# Design review: a minibinder for a Vibrio DUF6985 protein

The surface covered by this binder, on a DUF6985 domain-containing protein from Vibrio, was largely acidic, with aromatic and aliphatic side chains among the carboxylates. The 72-residue minibinder met it with its first and third helices. All structures and outcomes here were computed, and none was measured.

Target sequence: MGLMMKIIDSVFGELTFDDYDWVNNIDISIFGKTTNIELVVQPNDDENSIFDEQRMAYDDFVNNKDKLIKDIELAVAKYYKEVLLNTGRAQVDDKEIPDLVEPLSLIFPMVLNAGETRVGLSFNADCDPEHGIGVLLKNGNIEEVSTEDIVL

Starting binder: QLKKEKYEEALKRLRELIRPYRDNDGDDDDEDEEEAYAALGKLAEEYDDDEGYFIYRNFERMMKRIKKRKRR

A model of the two together, with the target as the first chain:
Amino acid sequence: MGLMMKIIDSVFGELTFDDYDWVNNIDISIFGKTTNIELVVQPNDDENSIFDEQRMAYDDFVNNKDKLIKDIELAVAKYYKEVLLNTGRAQVDDKEIPDLVEPLSLIFPMVLNAGETRVGLSFNADCDPEHGIGVLLKNGNIEEVSTEDIVL
Amino acid sequence: QLKKEKYEEALKRLRELIRPYRDNDGDDDDEDEEEAYAALGKLAEEYDDDEGYFIYRNFERMMKRIKKRKRR
């Protein structure tokens, strides 16, 4: 039996504590589809605090969503094709990519550097079912696209 | 500060430590998990008690998310 702690955060709204993380669900529109995915806010201390940098990251993501989603779509498609190339598999057209990836989680990683905002977005991907795709944004820009590990 | 740098390093090392567990397709998950915990114990010995707690907590958080993914 687990205790379900709930809070209402001024920015994230209602969050439920899931053993290690504050979670909820949110709709994201990406690759031409609207999908309900997990929203994850990672505390980094025993008090399970949510930090202002995480709230800033969420507000910035929402305020710049159209541009960021377009950038993420392009970066994910590029990474997908690189995986196929590096594994000797046939290429796919950009138009196929939306059917080959599925968003899973929007993640607000723990705050390690004061003033730094980070956002993670994870995907299932048919090119790598075991490892998926992770996109890490730092201070509003794509920092890295790799396997999902980078946003865990 | 010094603690911050160690926490960033620890997280990077944790991701590397759990990667072999992610590379398996599920047949050996229990044995892989035992091996991961053994490696975690060795890793945590390099850090003080407070840092060790951070390391174990984040290892379990990461493993939970990986297990969630494997159910697909």
């Amino acid at each position: 039996m687990g205790l379900m702690m709930k809070i209402i955060d001024s920015v994230f709204g209602e969050l439920t504590f899931d053993d290690y993380d504050w979670v909820n669900n949110i709709d994201i529109s990406i690759f031409g589809k609207t999908t309900n995915i997990e929203l994850v806010v990672q505390p980094n201390d025993d008090e399970n605090s949510i930090f202002d940098e995480q709230r800033m990251a969420y507000d910035d993501f929402v305020n710049n969503k159209d541009k960021l989603i377009k950038d993420i779509e392009l970066a994910v498609a590029k990474y997908y094709k690189e995986v196929l190339l590096n594994t000797g598999r046939a290429q796919v057209d950009d138009k196929e990519i939306p059917d080959l990836v599925e968003p899973l989680s929007l993640i607000f990683p723990m705050v390690l550097n004061a003033g730094e905002t980070r956002v993670g977005l994870s995907f299932n991907a048919d090119c790598d079912p075991e490892h998926g795709i992770g996109v890490l944004l730092k201070n509003g820009n794509i920092e890295e696209v790799s396997t999902e590990d980078i946003v865990l | 500060q010094l603690k911050k740098e160690k926490y960033e390093e620890a997280l990077k090392r944790l991701r590397e430590l759990i990667r072999p567990y992610r590379d398996n397709d599920g047949d050996d998950d229990d044995e892989d998990e035992e091996e991961a915990y053994a490696a975690l114990g060795k890793l945590a010995e390099e850090y003080d008690d407070d840092e060790g707690y951070f390391i174990y907590r984040n290892f379990e958080r990461m493993m939970k998310r990986i297990k969630k993914r494997k159910r697909r």

Binder helix 1 lay against the target's Leu112, Asn113, His131 and Asp149. Helix 3 faced the target's Asp18–Asp21 loop, Glu38, Met110, Glu148 and Leu152. Each mutant was built on the baseline, the best binder up to that point.

## 1. Arg19Gln and Arg61Asn

With Arg19Gln and Arg61Asn, the binder likely ranked far below the baseline. Arg19 had formed a salt bridge with target Asp149, and Arg61 had rested against target Tyr20 and Asp21. The mutant could not be placed reliably. Removing positive charge opposite acidic residues may have been costly, though the two changes were not separated.

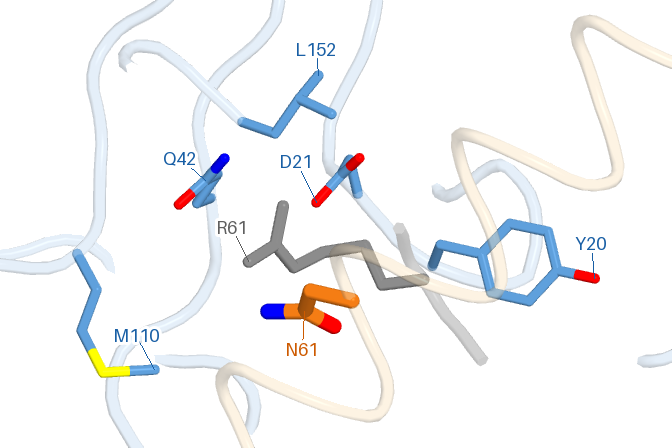
Arg61Asn near target Tyr20 and Asp21, with the old side chain gray, the new one orange and target residues blue. Only one of the repeated predictions is pictured each time, with dashes for its possible hydrogen bonds; the text goes by what most predictions agree on, which may be fewer bonds.

## 2. Glu60Asp and Lys68Arg

Following Glu60Asp and Lys68Arg, the modelled complex was about equally stable, so the baseline stood. Asp60 stayed against target Tyr20 and added a hydrogen bond, while Arg68 retained the salt bridges to target Asp18 and Glu38. Both changes conserved charge, which probably explained the tolerance.

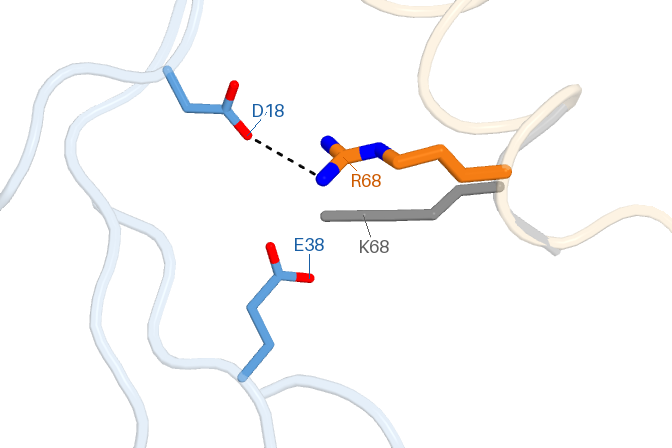
Lys68Arg with target Asp18 and Glu38.

## 3. Leu2Ile and Asp23Thr

Leu2Ile with Asp23Thr was predicted to enhance affinity, and both entered the baseline. Binder position 2 made no lasting contact either way. Asp23 had hydrogen-bonded to target His131, whereas Thr23 only grazed target Glu130; binder Arg19 gained a backbone hydrogen bond to His131. Removing a carboxylate near an acidic surface may have helped, but neither change was tested alone.

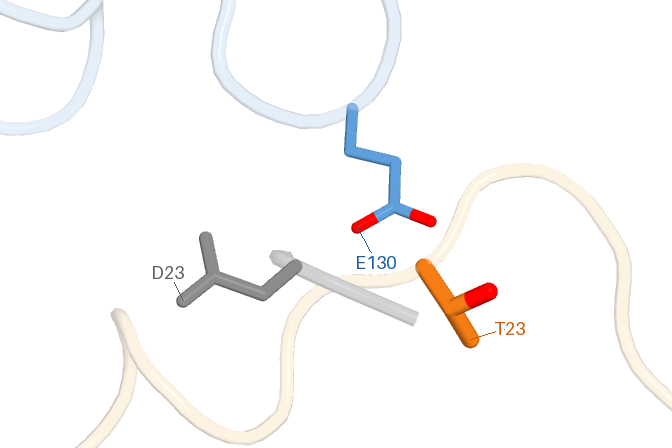
Asp23Thr near target Glu130, with the old binder superimposed on the new pose.

## 4. Lys6Ile, Tyr7Lys, Arg22Met and Asp25Arg

The mutant combining Lys6Ile, Tyr7Lys, Arg22Met and Asp25Arg was predicted to bind more tightly and became the baseline. Tyr7 had only brushed target Leu112. Lys7 lay against it, hydrogen-bonded to target Asn44 and formed a salt bridge with target Asp45. Met22 gave up arginine's salt bridge to target Glu148 but rested on His131 and Asp149. Binder positions 6 and 25 made no persistent contact. Lysine's long, charged side chain offered a plausible explanation, although the credit belonged to the group.

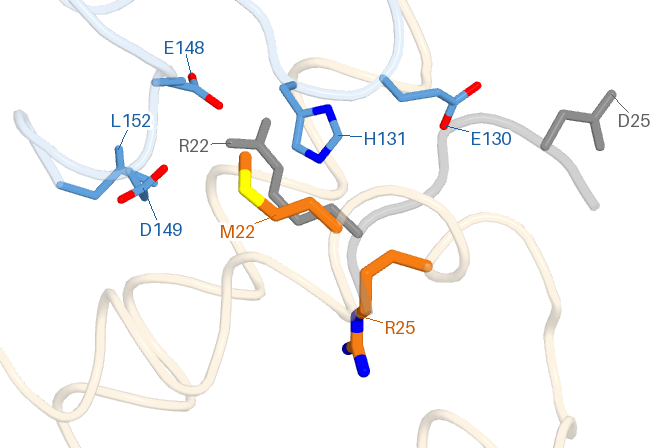
Arg22Met and Asp25Arg with target His131, Glu148 and Asp149.

## 5. Arg57Glu and Arg69Leu

With Arg57Glu and Arg69Leu, the binder likely ranked alongside the baseline, which was retained. Glu57 largely withdrew from target Tyr20. Arg69 had formed a salt bridge with target Glu148 and hydrogen bonds to Asn124 and the Pro129–Glu130 backbone; Leu69 kept only the contact with target Leu104. That polar network was apparently dispensable, perhaps because it barely repaid the cost of stripping water from charged groups.

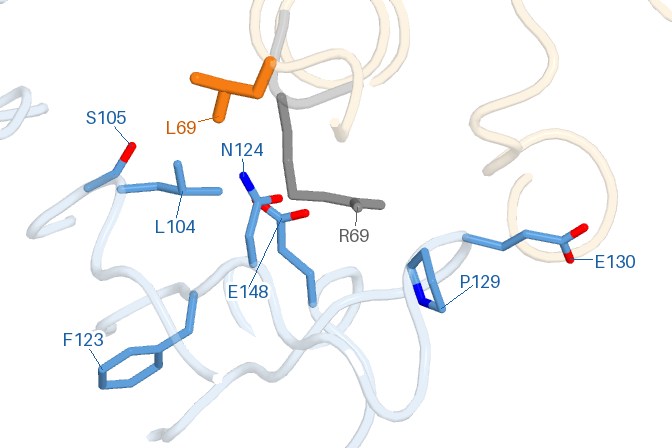
Arg69Leu with target Leu104, Asn124 and Glu148.

## 6. Leu11Phe and Arg57Asp

Following Leu11Phe and Arg57Asp, the computed stability of the complex was about the same, and neither was kept. The larger Phe11 sat more fully against target Met110 and Leu112, while Asp57 scarcely reached target Tyr20. The two effects may have cancelled, or both may have been small.

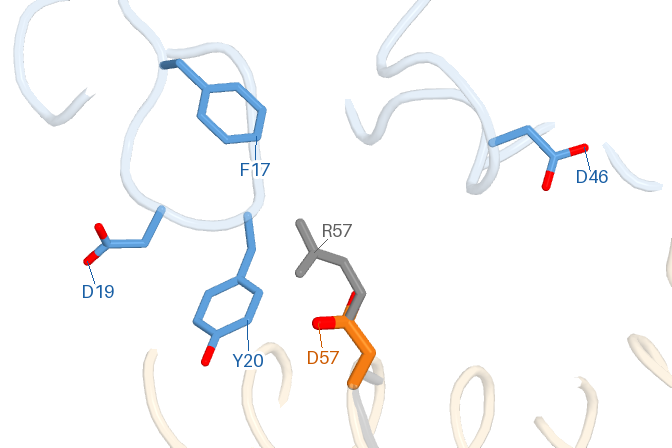
Arg57Asp near target Asp19 and Tyr20.

## 7. Glu60Asp and Lys68Leu

Glu60Asp with Lys68Leu was predicted to preserve affinity, leaving the baseline in place. Asp60 remained against target Tyr20 but lost the hydrogen bond that Glu60 made in this baseline. Leu68 lost the salt bridge to target Glu38 and found no other partner. Neither polar interaction appeared essential.

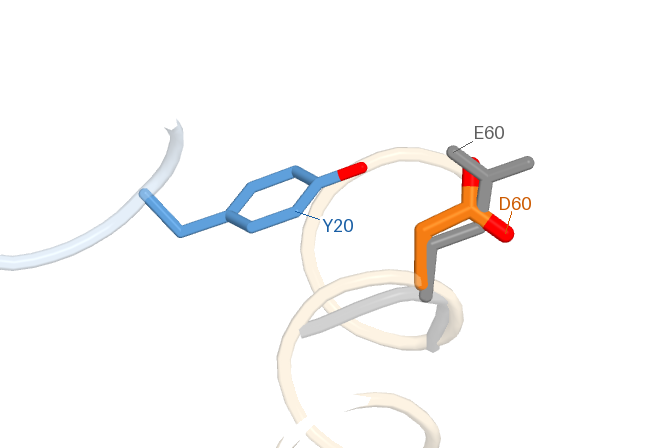
Glu60Asp beside target Tyr20.

## 8. Arg15Glu, Arg19His, Met22Glu and Glu60Gln

The combination of Arg15Glu, Arg19His, Met22Glu and Glu60Gln was predicted to bind more loosely and was dropped. Glu15 lost arginine's hydrogen bonds to the backbone of target Asp149 and Leu152. His19 replaced the salt bridge to Asp149 with a hydrogen bond, and Glu22 brought a like charge close to that same aspartate. Gln60 kept the contacts with target Tyr20. Making helix 1 more negative opposite an acidic patch was the likeliest cause.

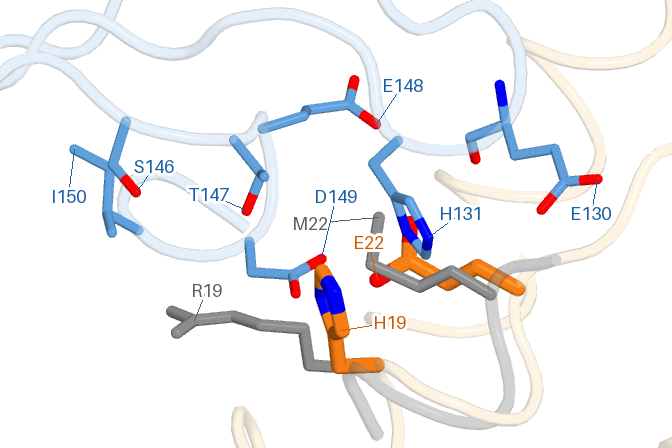
Arg19His and Met22Glu with target His131, Thr147 and Asp149.

## 9. Tyr53Ser and Arg61His

With Tyr53Ser and Arg61His, the binder likely ranked below the baseline and was set aside. Binder position 53 had no stable contact before or after. His61 hydrogen-bonded to target Asp21 and touched Gln42 and Leu152, but both it and binder Arg57 lost target Tyr20. Arginine's reach and charge probably suited this acidic, aromatic loop better.

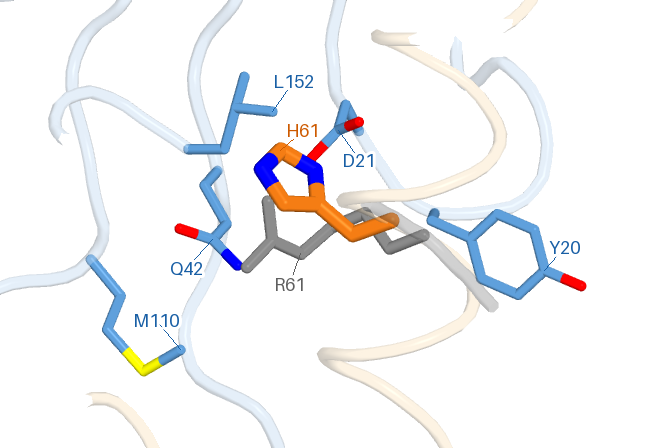
Arg61His with target Tyr20, Asp21, Gln42 and Leu152.

## 10. Phe54Ile, Arg57Gln, Arg61Phe and Lys68Pro

Following Phe54Ile, Arg57Gln, Arg61Phe and Lys68Pro, the complex was predicted to be far less stable, and the baseline stood. No dependable binding arrangement emerged. The original side chains had engaged target Met110, Tyr20, Asp21 and Glu38. Losing Arg61 was again a suspect, but so were the loss of Phe54 and a proline that could have distorted helix 3.

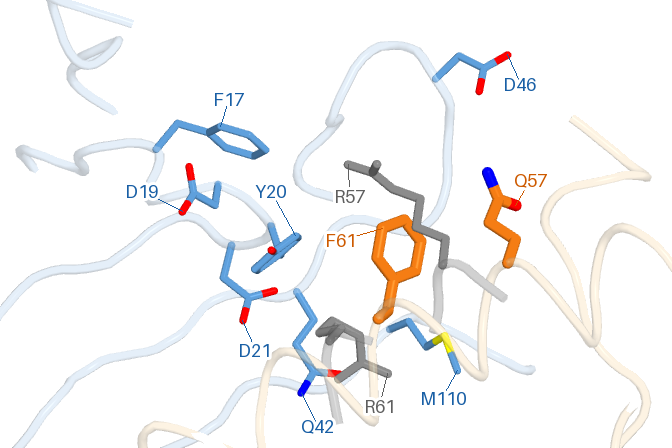
Arg61Phe and Arg57Gln near target Tyr20 and Asp21.

## 11. Arg57Val and Arg69Phe

Arg57Val with Arg69Phe was expected to leave affinity about level, and neither was adopted. Val57 still leaned on target Tyr20. Phe69, like leucine before it, kept target Leu104 and surrendered the polar network, suggesting that a nonpolar contact could serve there.

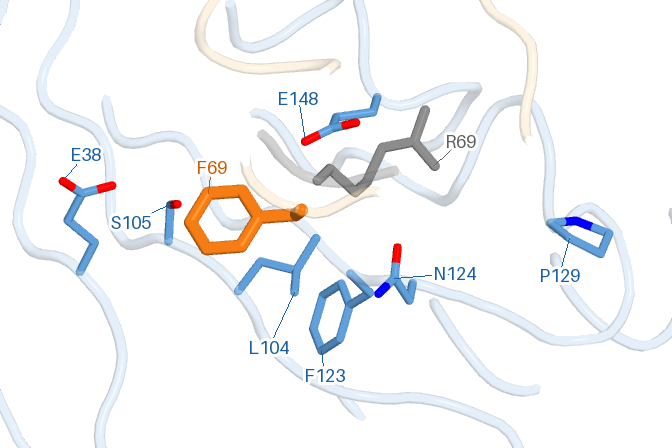
Arg69Phe with target Leu104, Asn124 and Glu148.

## 12. Arg19Gln, Tyr53Gln, Arg65Lys and Lys70Glu

The mutant carrying Arg19Gln, Tyr53Gln, Arg65Lys and Lys70Glu was probably indistinguishable from the baseline in predicted binding and was not kept. Gln19 hydrogen-bonded to target Thr147 and Asp149 without needing a charge. Lys65 kept the salt bridge to target Glu38, exchanged Asp21 for Asp18, and lost Val40 and Leu152. Binder positions 53 and 70 remained unengaged. Tolerance of Gln19 here pointed toward Arg61Asn as the problem in the first mutant, although the backgrounds differed.

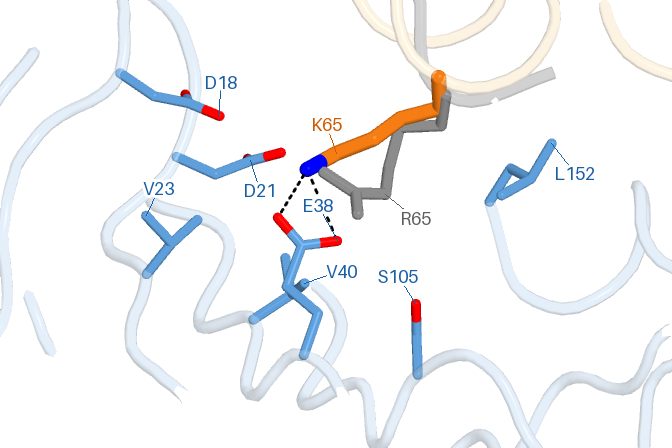
Arg65Lys with target Asp18, Asp21 and Glu38.

## 13. Thr23Ser and Tyr53Glu

With Thr23Ser and Tyr53Glu, the binder likely ranked level with the baseline, which was unchanged. Ser23, like threonine, only skimmed target Glu130, and Glu53 found no partner. Position 53 had now accepted glutamine and glutamate, strengthening the case against Arg61His in mutant 9.

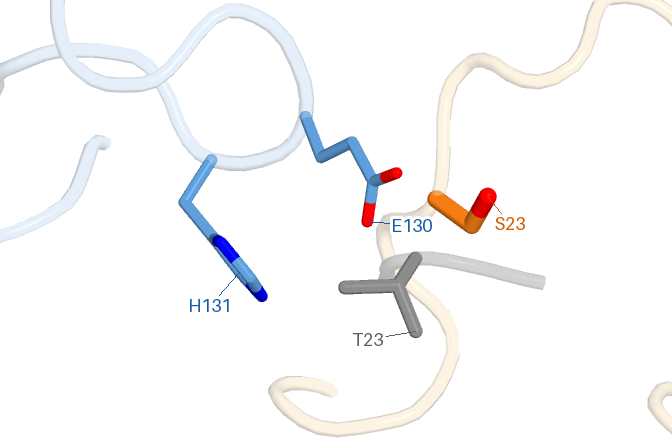
Thr23Ser near target Glu130 and His131.

## 14. Asn58Met, Glu60Trp, Arg65Trp and Arg69Asn

Following Asn58Met, Glu60Trp, Arg65Trp and Arg69Asn, the modelled complex was about as stable as before, so none was carried forward. Met58 made fuller contact with target Met110, and Trp60 lay against target Tyr20 without the hydrogen bond. Trp65 traded its salt bridges for a hydrogen bond to target Ser105 and contact with Ser122 and Glu148, keeping Leu152. Asn69 hydrogen-bonded only to target Glu38. Added packing may have offset the lost charge pairs.

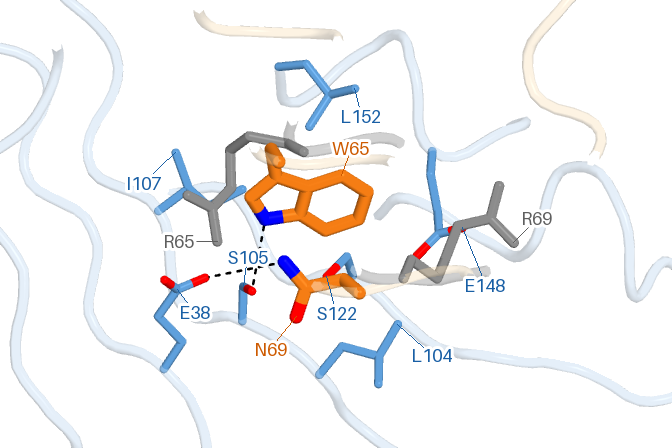
Arg65Trp and Arg69Asn with target Glu38, Ser105, Glu148 and Leu152.

## 15. Lys4Ile, Phe54Leu, Lys68Glu and Arg69His

Lys4Ile, Phe54Leu, Lys68Glu and Arg69His together were predicted to reduce affinity and were discarded. Binder position 4 remained marginal, while Leu54 left target Met110 for Asp45. Glu68 replaced a salt bridge with likely repulsion from target Asp18 and Glu38. His69 hydrogen-bonded to target Glu38, Ser105 and Glu148. Since Leu68 had been tolerated, the added negative charge or the lost Met110 contact seemed more likely culprits than the missing salt bridge.

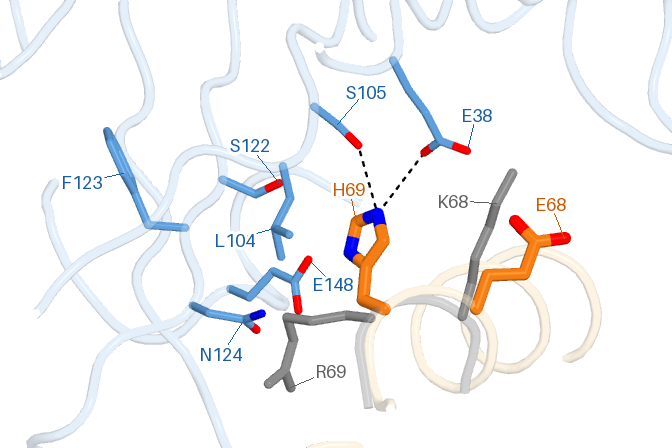
Arg69His and Lys68Glu with target Glu38, Ser105 and Glu148.

## 16. Arg61Asn and Arg69Tyr

The pairing of Arg61Asn and Arg69Tyr was predicted to bind far more loosely and was rejected. Asn61 kept target Tyr20 but lost Asp21, and Tyr69 exchanged arginine's network for a hydrogen bond to target Ser105. Binder Arg65 also lost target Glu38 and Val40. Position 69 had accepted the similar phenylalanine, so suspicion again fell mainly on position 61.

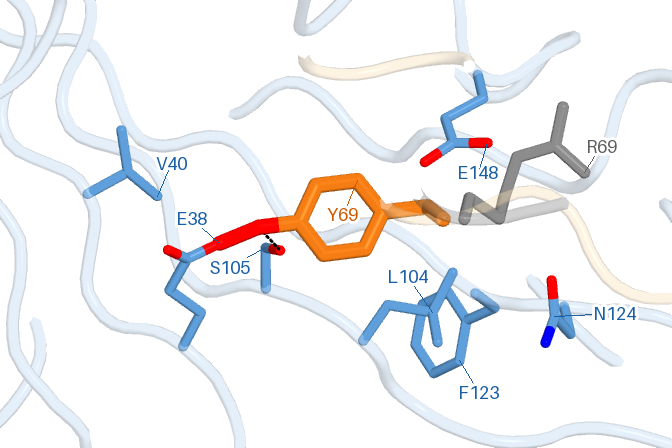
Arg69Tyr with target Glu38, Ser105 and Glu148.

## 17. Arg65Tyr and Arg69Phe

With Arg65Tyr and Arg69Phe, the binder likely ranked alongside the baseline and did not replace it. Tyr65 lost its salt bridges but nestled against target Ser105, Ile107 and Leu152, hydrogen-bonding to Ser122 and Glu148. Phe69 touched target Glu38 and Leu104. As with tryptophan, a large aromatic group with a hydrogen-bond donor seemed able to stand in for Arg65.

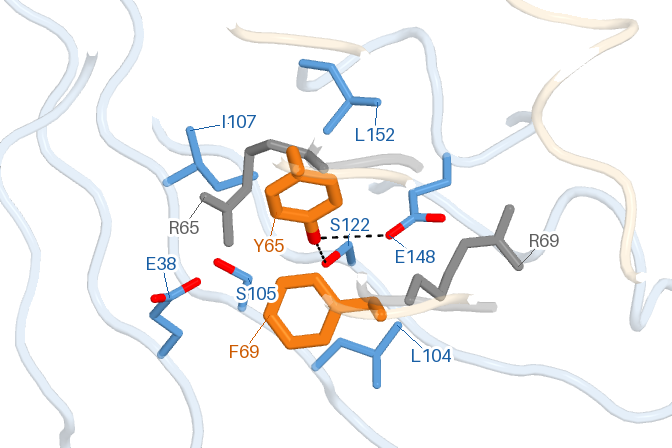
Arg65Tyr and Arg69Phe with target Leu104, Ser105, Ile107 and Glu148.

## 18. Lys7Met, Leu11Phe, Arg15Thr and Arg65Ala

Following Lys7Met, Leu11Phe, Arg15Thr and Arg65Ala, the complex was predicted to be far less stable, and the baseline held. Met7 lost the polar contacts with target Asn44 and Asp45, Thr15 lost the backbone hydrogen bonds to target Asp149 and Leu152, and Ala65 retained only Leu152. Phe11 met target Met110 and Leu112, as it had when tolerated earlier. The other changes probably did the damage, in unknown proportions.

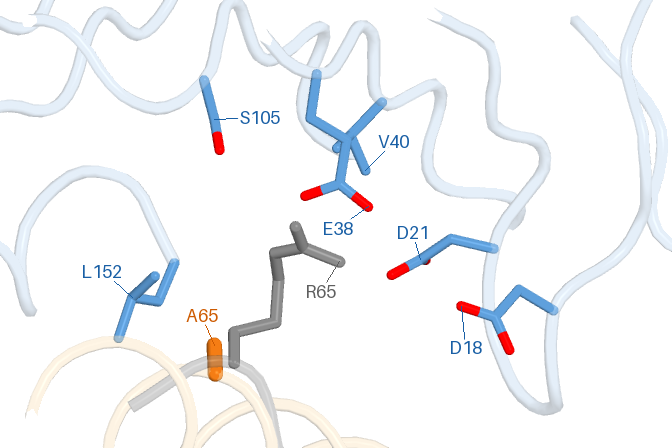
Arg65Ala with target Asp21, Glu38, Val40 and Leu152.

## The final design

The best design was mutant 4, which carried Leu2Ile, Lys6Ile, Tyr7Lys, Arg22Met, Asp23Thr and Asp25Arg. It was predicted to bind better than the starting binder, and its interface was modelled with confidence.

Final binder: QIKKEIKEEALKRLRELIRPYMTNRGDDDDEDEEEAYAALGKLAEEYDDDEGYFIYRNFERMMKRIKKRKRR

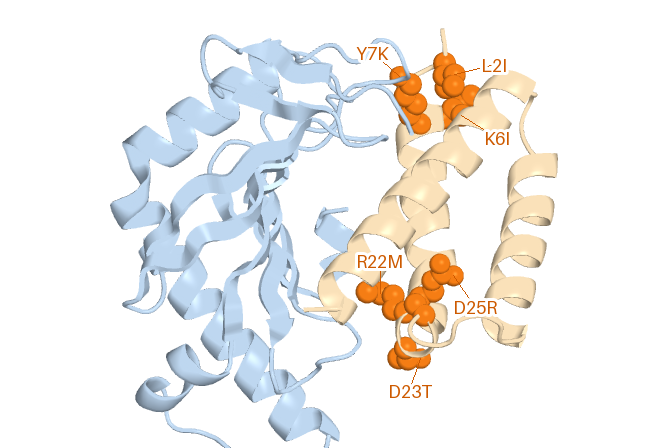
The final complex, with the target pale blue, the binder pale orange and side chains that differ from the start as orange spheres.

## What the predictions favored

The predictions favored long, basic side chains at selected binder positions, although no change was tested alone. The strongest case was Arg61, against target Tyr20 and Asp21: every mutant that replaced it fared worse. Lys7, reaching target Asn44 and Asp45, and Arg15, bonding to the backbone of target Asp149 and Leu152, also looked worth keeping, as did Phe54 against target Met110. Binder Met62, Lys64 and Ile66 contributed contacts but were never varied.

Binder position 65 appeared to need a large side chain, either basic or aromatic. Position 19 accepted arginine or glutamine, and position 23 a small hydroxyl-bearing residue. Positions 53, 57, 60 and 69 were permissive, despite the many contacts of Arg69.

The changes to avoid, on these predictions, were carboxylates at binder positions 15, 22 and 68, which faced acidic target residues, along with alanine at 65 and proline within helix 3.